# Reshaping a nanobody's contact surface on an acyl carrier protein

The target is an acyl carrier protein from an unclassified Streptomyces; the sequence shown may be one domain of it.

Target sequence: MSEPAVSVIDGVLEEVATSFGLASVSIDDSFVDLRVNSVAVLRLMAALEKRFDIPLDLVDLFQAQAVDDLVELVTSSLDQRNGE

Starting nanobody, the first parent: EVQLVESGGGLVQPGGSLRLSCAASGYTVSTYSNGWYRQAPGKGREFVAAIKRFGGTRYADSVKGRFTISRDNSKNTVYLQMNSLRAEDTAVYYCAAGRSFLKSYEYWGQGTQVTVSS

Predicted complex (target, then binder):
């Protein structure tokens, strides 16, 4: 059984670190304080959409409370793309 | 077809414990986000807990430290362990499933009643 979540996890962590100028990011890290920077959130959304070839909804990113919520959003969008 | 069937509700005294079960069919619980919601008489449906596809968990502030969501992939079942129950936990509890915890869930059970009373 392949586990696509590992590459999604690593990709999301990398894009969050890049978009917010952080040295490293953990999946449990809070996103609440990060998401107040709306320019960085827009940058992150574009980076995730490009990296994973998926559409995202900006409202969902502003509702995310931890970095693992972003992994769930990306995974959900990947499943929708592949199920259609 | 997707079906969610809740069980394990009942009458319990304050401070007691219950474990709710949500038996799923028509999908694999590990490939969806699964959650519990509740609705007390005269109130709207409110979020209680979720377990994400990835295994991460989220809880409403009112239940943190008292409730634990889990899943058993071999039984295709999601659980809600409720400890230190209070009168305000009285509600119909619904199991739900969807592709993301952050979006409206697509599938809902019919609910199981939990009553916390002396």
């Amino acid at each position: 059984m392949s586990e696509p979540a590992v590459s999604v996890i690593d990709g999301v962590l990398e894009e969050v670190a890049t978009s917010f100028g952080l040295a490293s990011v953990s999946i449990d890290d809070s996103f609440v304080d990060l998401r107040v920077n709306s320019v960085a959130v827009l940058r992150l959304m574009a980076a995730l959409e490009k990296r994973f070839d998926i559409p995202l909804d900006l409202v969902d990113l502003f509702q995310a409370q931890a970095v693992d919520d972003l992994v769930e959003l990306v995974t959900s969008s990947l499943d929708q793309r592949n199920g259609e | 077809e997707v079906q969610l069937v809740e069980s394990g509700g009942g009458l319990v005294q304050p401070g007691g414990s219950l474990r709710l079960s949500c038996a799923a069919s028509g999908y694999t619980v590990s490939t969806y986000s699964n959650g519990w919601y509740r609705q007390a008489p005269g109130k709207g449906r409110e979020f209680v807990a979720a377990i994400k596809r990835f295994g991460g968990t989220r809880y409403a502030d009112s239940v943190k430290g008292r409730f634990t969501i889990s899943r058993d992939n071999s039984k295709n079942t999601v659980y809600l362990q409720m400890n230190s129950l209070r009168a305000e936990d009285t509600a119909v509890y619904y199991c739900a499933a969807g592709r993301s915890f952050l979006k409206s869930y697509e599938y809902w059970g019919q609910g199981t009643q939990v009553t916390v009373s002396s």

Nothing here has been measured at the bench: the structures, and every gain or loss in binding, are calculated by a structure prediction model. Residues are numbered sequentially along each chain, not by an antibody scheme.

## 1. Phe54Leu, Arg99Gln and Ser100Arg

Binding is evaluated for Phe54Leu, Arg99Gln and Ser100Arg together, which are predicted to hurt binding. The parent stays as it is. In the parent, Phe54 in CDR2 rests against target Val71, while Arg99 and Ser100 in CDR3 touch target Gln80 and Glu72. The model cannot place the new side chains dependably, so the contacts don't reveal which substitution is at fault.

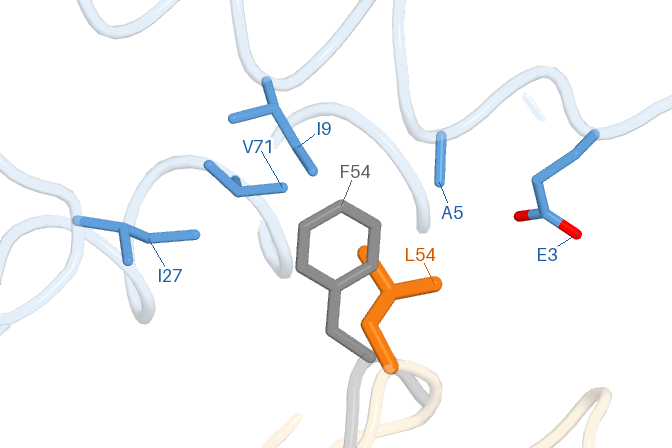
Phe54Leu, with the old side chain gray, the new one orange and target residues including Ile9, Ile27 and Val71 blue; the mutant is laid onto the parent's pose. Dashes in these pictures mark polar contacts in a single prediction; the text counts only contacts that most of the models share.

## 2. Arg53Gln, Ser100Val and Leu102Ile

If the binder takes on Arg53Gln, Ser100Val and Leu102Ile, its engagement with the target will likely be enhanced. This mutant becomes the new parent. Arg53 gives up a salt bridge with target Asp79, but Arg99 now makes one there instead. Gln53 packs against target Glu72 and hydrogen-bonds to it through its backbone. Val100 keeps Glu72 and adds Leu73; Ile102 keeps Ala64 and Leu73 and adds Asp60, Gln63 and Asp69. More nonpolar contact from CDR3 may contribute, though the three changes can't be separated.

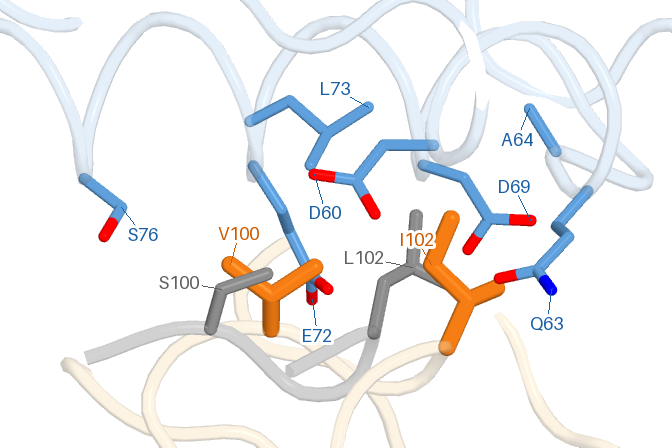
Ser100Val and Leu102Ile beside target residues including Ala64, Glu72 and Leu73.

## 3. Gly56Arg, Phe101Leu and Ile102Gln

In terms of binding the target, Gly56Arg, Phe101Leu and Ile102Gln presumably make the binder inferior to the parent, which is retained. Gly56 only grazes target Asp68, and Phe101 reaches Glu72 through its backbone. Ile102 has more to lose, since it sits among Asp60, Gln63, Ala64, Asp69 and Leu73. Polar Gln102 probably suits the nonpolar part of that site less well, but the mutant's interface is not reliably modelled and the substitutions come as a group.

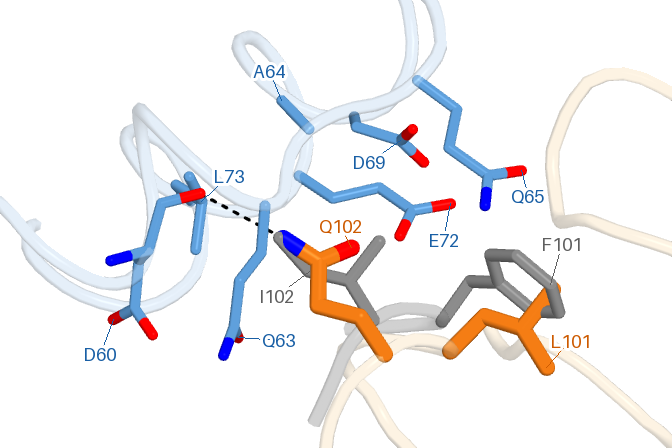
Phe101Leu and Ile102Gln near target residues including Ala64, Glu72 and Leu73.

## 4. Ser33His, Gln53His and Val100Asn

If Ser33His, Gln53His and Val100Asn are introduced into the binder, binding to the target will, by prediction, weaken greatly. The parent is unchanged. All three positions meet target Glu72: Ser33 by a hydrogen bond, Gln53 by packing and a backbone hydrogen bond, and Val100 by packing that extends to Leu73. Asn100 is polar where valine is nonpolar, a plausible part of the loss. With no trustworthy placement for the new residues, the blame can't be divided.

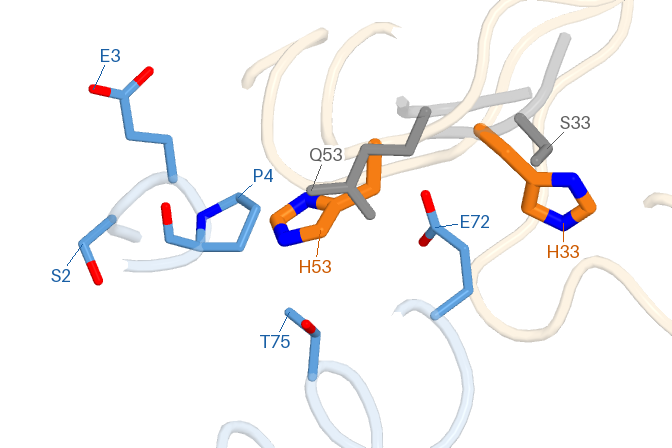
Ser33His and Gln53His near target residues including Glu3, Pro4 and Glu72.

## 5. Arg99Lys, Val100Ile and Phe101Arg

Binding is evaluated for Arg99Lys, Val100Ile and Phe101Arg, which together are predicted to hurt binding badly. The parent carries on. It has Arg99 in a salt bridge with target Asp79, Val100 against Glu72 and Leu73, and the backbone of Phe101 hydrogen-bonded to Glu72. Lys99 keeps the positive charge and Ile100 stays nonpolar, so simple chemistry doesn't account for so large a drop, and the model offers no firm new contacts to consult.

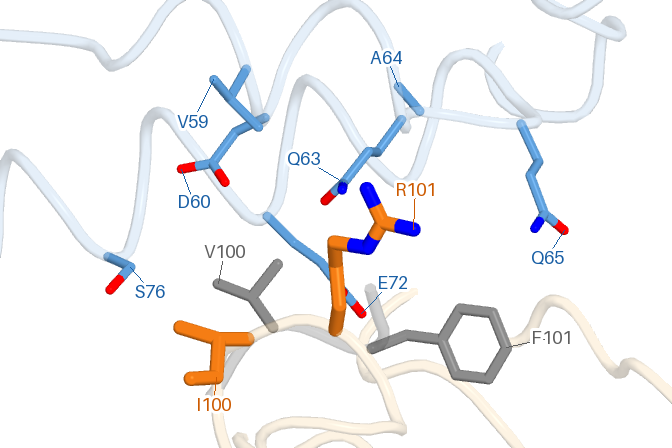
Val100Ile and Phe101Arg, laid onto the parent's pose, near target residues including Asp60, Glu72 and Ser76.

## 6. Val100Tyr

If the binder takes on Val100Tyr, its engagement with the target will likely be severely impaired. The parent remains in place. This substitution stands alone, so the predicted loss belongs to it. Val100 is a compact side chain resting on target Glu72 and Leu73. Tyrosine is much larger, and probably too bulky for this spot; the model finds no settled arrangement for it.

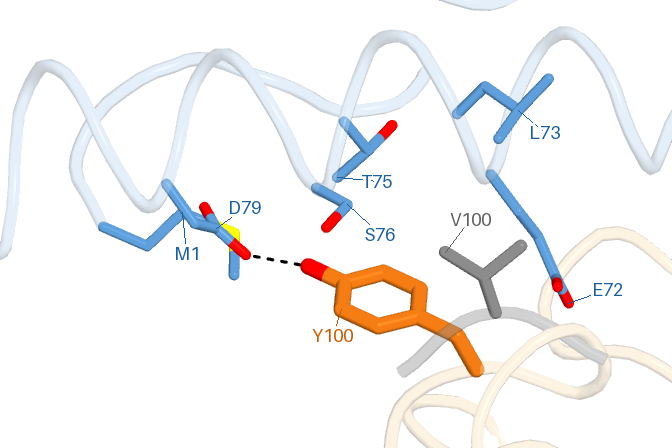
Val100Tyr near target residues including Glu72, Leu73 and Ser76.

## 7. Gly56His, Arg58Gln and Lys103Trp

In terms of binding the target, Gly56His, Arg58Gln and Lys103Trp presumably make the binder far inferior to the parent, which is kept. Arg58 hydrogen-bonds to target Gln65, and Lys103 forms a salt bridge with Asp60. Gln58 and Trp103 both lack the positive charge they replace, a likely handicap against an acidic surface. Gly56 has little contact to lose. The mutant's own contacts are too uncertain to apportion the damage.

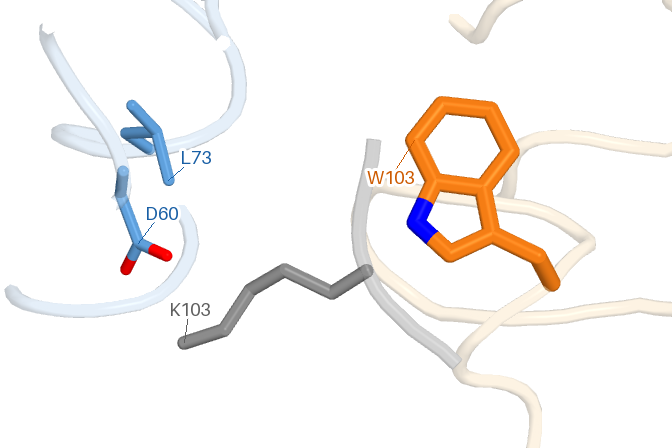
Lys103Trp, laid onto the parent's pose, near target Asp60 and Leu73.

## 8. Phe54Leu

If Phe54Leu is introduced into the binder, binding to the target will, by prediction, improve greatly. This mutant becomes the new parent. Phe54 packs against target Ile9, Ile27, Val71 and Glu72. Leu54 keeps the first three, drops Glu72, and gains Pro4 and Asp68. Nearby in CDR1, Ser30 now hydrogen-bonds to Glu3 and Thr31 touches Ser2. The smaller nonpolar side chain appears to suit this patch better. The same substitution appears in mutant 1, but there it has different companions and a different parent.

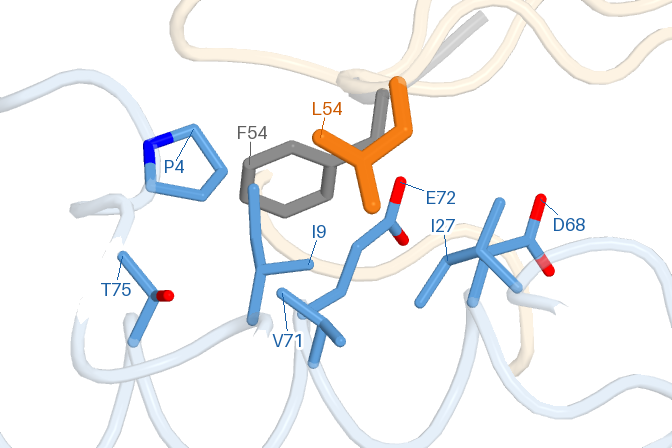
Phe54Leu near target residues including Pro4, Ile9, Ile27 and Val71.

## 9. Arg58Glu

Binding is evaluated for Arg58Glu, which is predicted to hurt binding badly. The parent stands. Arg58 hydrogen-bonds to target Gln65, and in the starting design it also pairs with Asp69. Glutamate reverses the charge, so repulsion from the acidic residues nearby is a reasonable explanation. The model gives Glu58 no dependable position, but as the only change it accounts for the whole predicted effect.

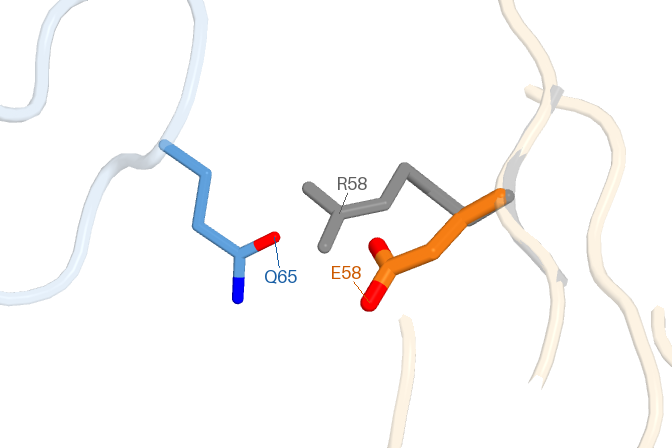
Arg58Glu, laid onto the parent's pose, near target Gln65.

## 10. Ser30Asn, Gln53Phe and Ile102Glu

If the binder takes on Ser30Asn, Gln53Phe and Ile102Glu, its engagement with the target will likely be severely impaired. The parent is not replaced. Ser30 hydrogen-bonds to target Glu3, Gln53 packs on Pro4 and Glu72, and Ile102 fills its site beside Ala64 and Leu73. That site also contains Asp60 and Asp69, so a negative Glu102 is probably unwelcome. The other two changes may matter as well, and no clear new contacts emerge.

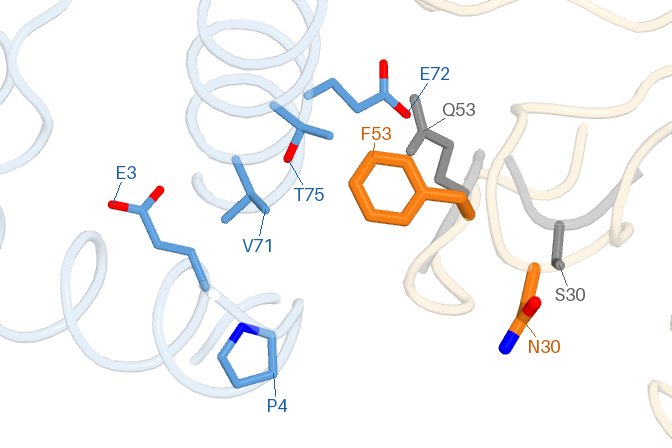
Ser30Asn and Gln53Phe near target residues including Glu3, Pro4 and Glu72.

## 11. Phe101His, Lys103Arg and Ser104Pro

In terms of binding the target, Phe101His, Lys103Arg and Ser104Pro presumably make the binder superior to the parent, and this mutant takes over that role. The contacts hardly change. His101 keeps the backbone hydrogen bond to target Glu72, Arg103 keeps the salt bridge with Asp60, and residue 104 has no steady target contact before or after. The contacts therefore don't explain the gain, which belongs to the three substitutions jointly.

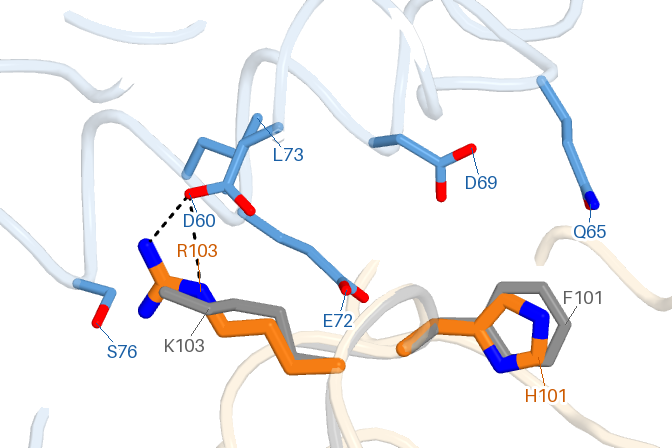
Phe101His and Lys103Arg near target residues including Asp60, Asp69 and Glu72.

## 12. Thr31Asp, Tyr32Arg and Ile102Phe

If Thr31Asp, Tyr32Arg and Ile102Phe are introduced into the binder, binding to the target will, by prediction, weaken greatly. The parent stays. Phe102 touches the same target residues as Ile102, and His101 even gains contact with Asp69. The losses lie in CDR1: Thr31 leaves Met1 and Glu3, Tyr32 leaves Met1, and neighboring Ser30 loses its hydrogen bond to Glu3. Repulsion between Asp31 and Glu3 may contribute, though the group can't be untangled.

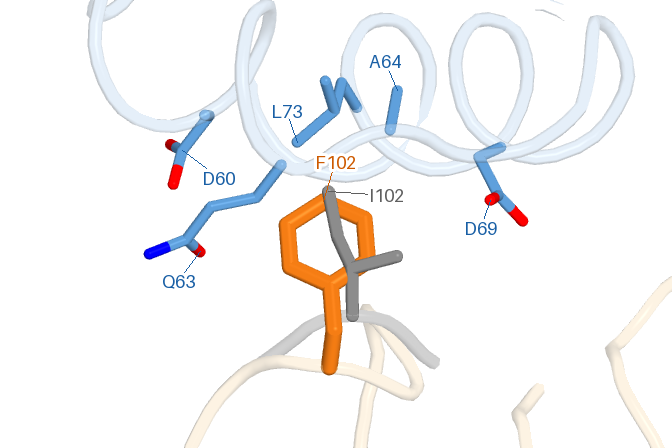
Ile102Phe near target residues including Asp60, Ala64 and Leu73.

## 13. Ile102Lys

Binding is evaluated for Ile102Lys, which is predicted to hurt binding badly. The parent is retained. Lysine might seem attractive beside target Asp60 and Asp69, yet Ile102 also packs on Ala64 and Leu73. A charged side chain is probably a poor replacement for that nonpolar contact. The model doesn't settle where Lys102 goes, but nothing else differs from the parent.

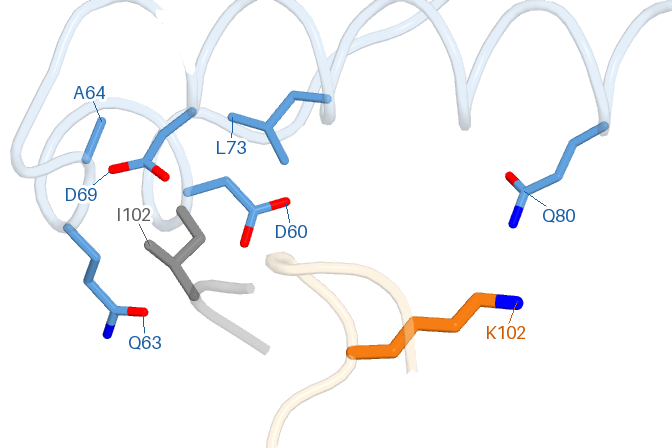
Ile102Lys, laid onto the parent's pose, near target residues including Asp60, Asp69 and Leu73.

## 14. Ser30Asp, Leu54Val and His101Arg

If the binder takes on Ser30Asp, Leu54Val and His101Arg, its engagement with the target will likely be severely impaired. The parent holds its place. Ser30 hydrogen-bonds to target Glu3, so Asp30 probably sets two negative charges close together. Val54 remains nonpolar but is smaller than Leu54, which packs on Pro4, Ile9, Ile27, Asp68 and Val71. How much each change costs is unclear, as the new interface is poorly defined.

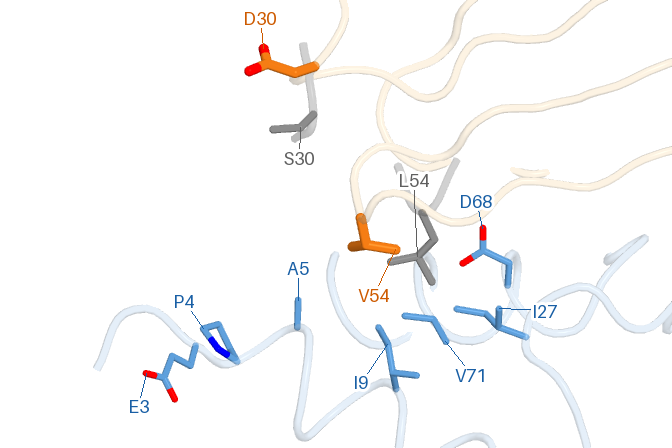
Ser30Asp and Leu54Val near target residues including Glu3, Ile9, Ile27 and Val71.

## 15. Thr31Ile

In terms of binding the target, Thr31Ile presumably makes the binder inferior to the parent, which goes forward unchanged. Both Thr31 and Ile31 pack on target Met1, Ser2 and Glu3. The listed contacts are identical, so they offer no explanation for the predicted loss.

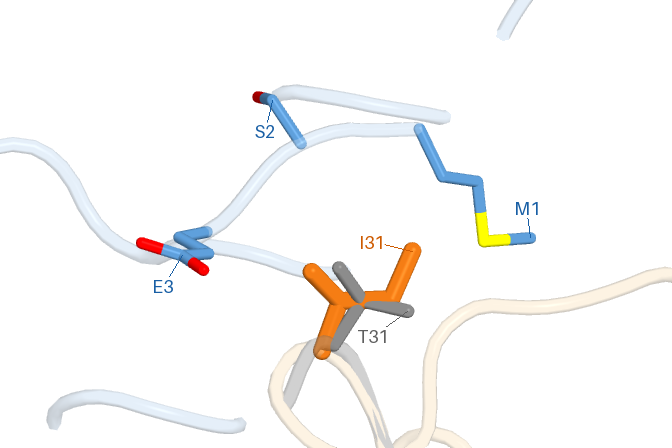
Thr31Ile near target Met1, Ser2 and Glu3.

## 16. Ser30Asp, Leu54Asp and Arg99Lys

If Ser30Asp, Leu54Asp and Arg99Lys are introduced into the binder, binding to the target will, by prediction, weaken greatly. The parent is kept. Leu54 lies against nonpolar Ile9, Ile27 and Val71, with Asp68 alongside, so a negative Asp54 is likely a poor match. Arg99 pairs with Asp79, and its side chain hydrogen-bonds to the backbone of Ser2; no dependable contacts are seen for Lys99. The shares of the loss remain unknown.

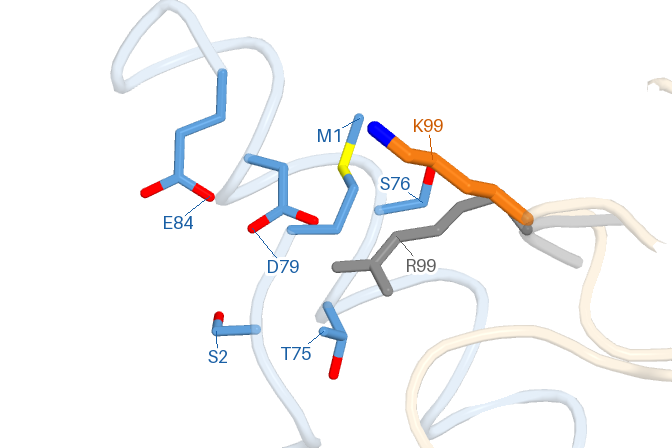
Arg99Lys, laid onto the parent's pose, near target residues including Ser2, Ser76 and Asp79.

## 17. Leu54Phe

Binding is evaluated for Leu54Phe, which is predicted to hurt binding badly. The parent remains. Phe54 still meets target Ile9, Ile27 and Val71 and adds Glu72, but loses Pro4 and Asp68. Ser30 also loses its contacts with Glu3, and Thr31 its contact with Met1. The bulkier ring probably fits less well here, the mirror image of mutant 8.

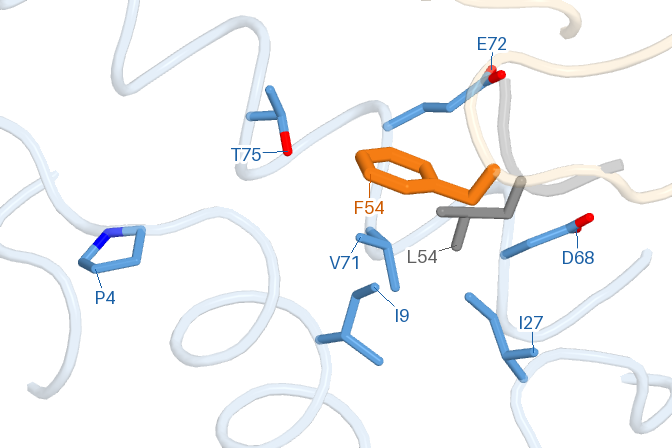
Leu54Phe near target residues including Pro4, Ile9, Ile27 and Asp68.

## 18. Val100Ile

If the binder takes on Val100Ile, its engagement with the target will likely be impaired. The parent is unchanged. Ile100 still packs on target Leu73, but trades Glu72 for Ser76. Isoleucine is only slightly larger than valine and just as nonpolar, so this position seems sensitive to size.

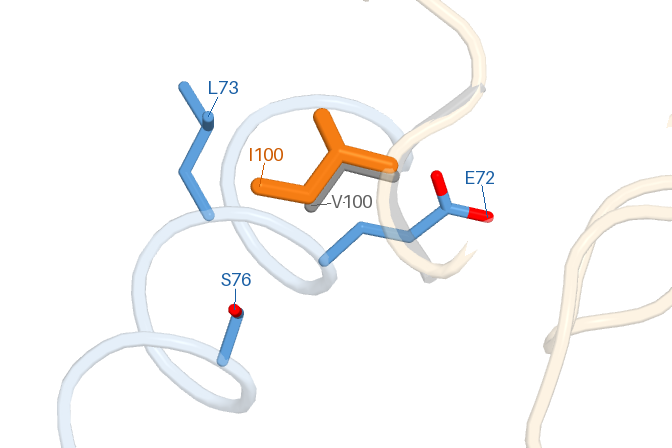
Val100Ile near target Glu72, Leu73 and Ser76.

## The final design

The best design is the parent from mutant 11, predicted to bind far better than the start. It carries Arg53Gln, Phe54Leu, Ser100Val, Phe101His, Leu102Ile, Lys103Arg and Ser104Pro.

Final sequence: EVQLVESGGGLVQPGGSLRLSCAASGYTVSTYSNGWYRQAPGKGREFVAAIKQLGGTRYADSVKGRFTISRDNSKNTVYLQMNSLRAEDTAVYYCAAGRVHIRPYEYWGQGTQVTVSS

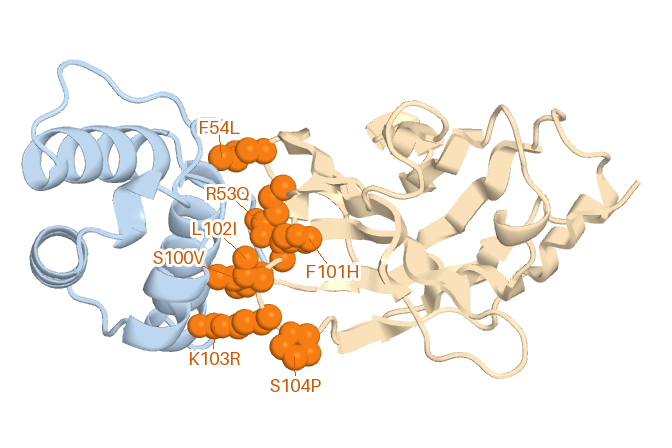
The whole final complex, with the target pale blue, the binder pale orange and the side chains that differ from the start shown as orange spheres.

## What this target wants from a binder

The predictions favor a binder that combines compact nonpolar side chains with well-placed positive charge. Position 54 wants leucine, set against target Pro4, Ile9, Ile27 and Val71; phenylalanine is clearly worse, while valine and aspartate fail only in groups. Position 100 wants valine, since tyrosine and even isoleucine lose ground on their own. Position 102 favors isoleucine near Ala64 and Leu73. Lysine fails there alone; glutamine, glutamate and phenylalanine fail in company.

Around this core, the target is acidic. Arg58 should not become glutamate, and Arg99 and Arg103 make salt bridges with Asp79 and Asp60 that look worth keeping, though their replacements are tested only in groups. Lys52, never varied, pairs with Asp68 and Asp69.

In CDR1, Ser30 and Thr31 meet the target's first residues. Isoleucine at 31 is predicted to be worse, and added negative charge near Glu3 is best avoided, though that evidence comes from groups. His101 contacts Glu72 through its backbone, so its side chain's role remains open.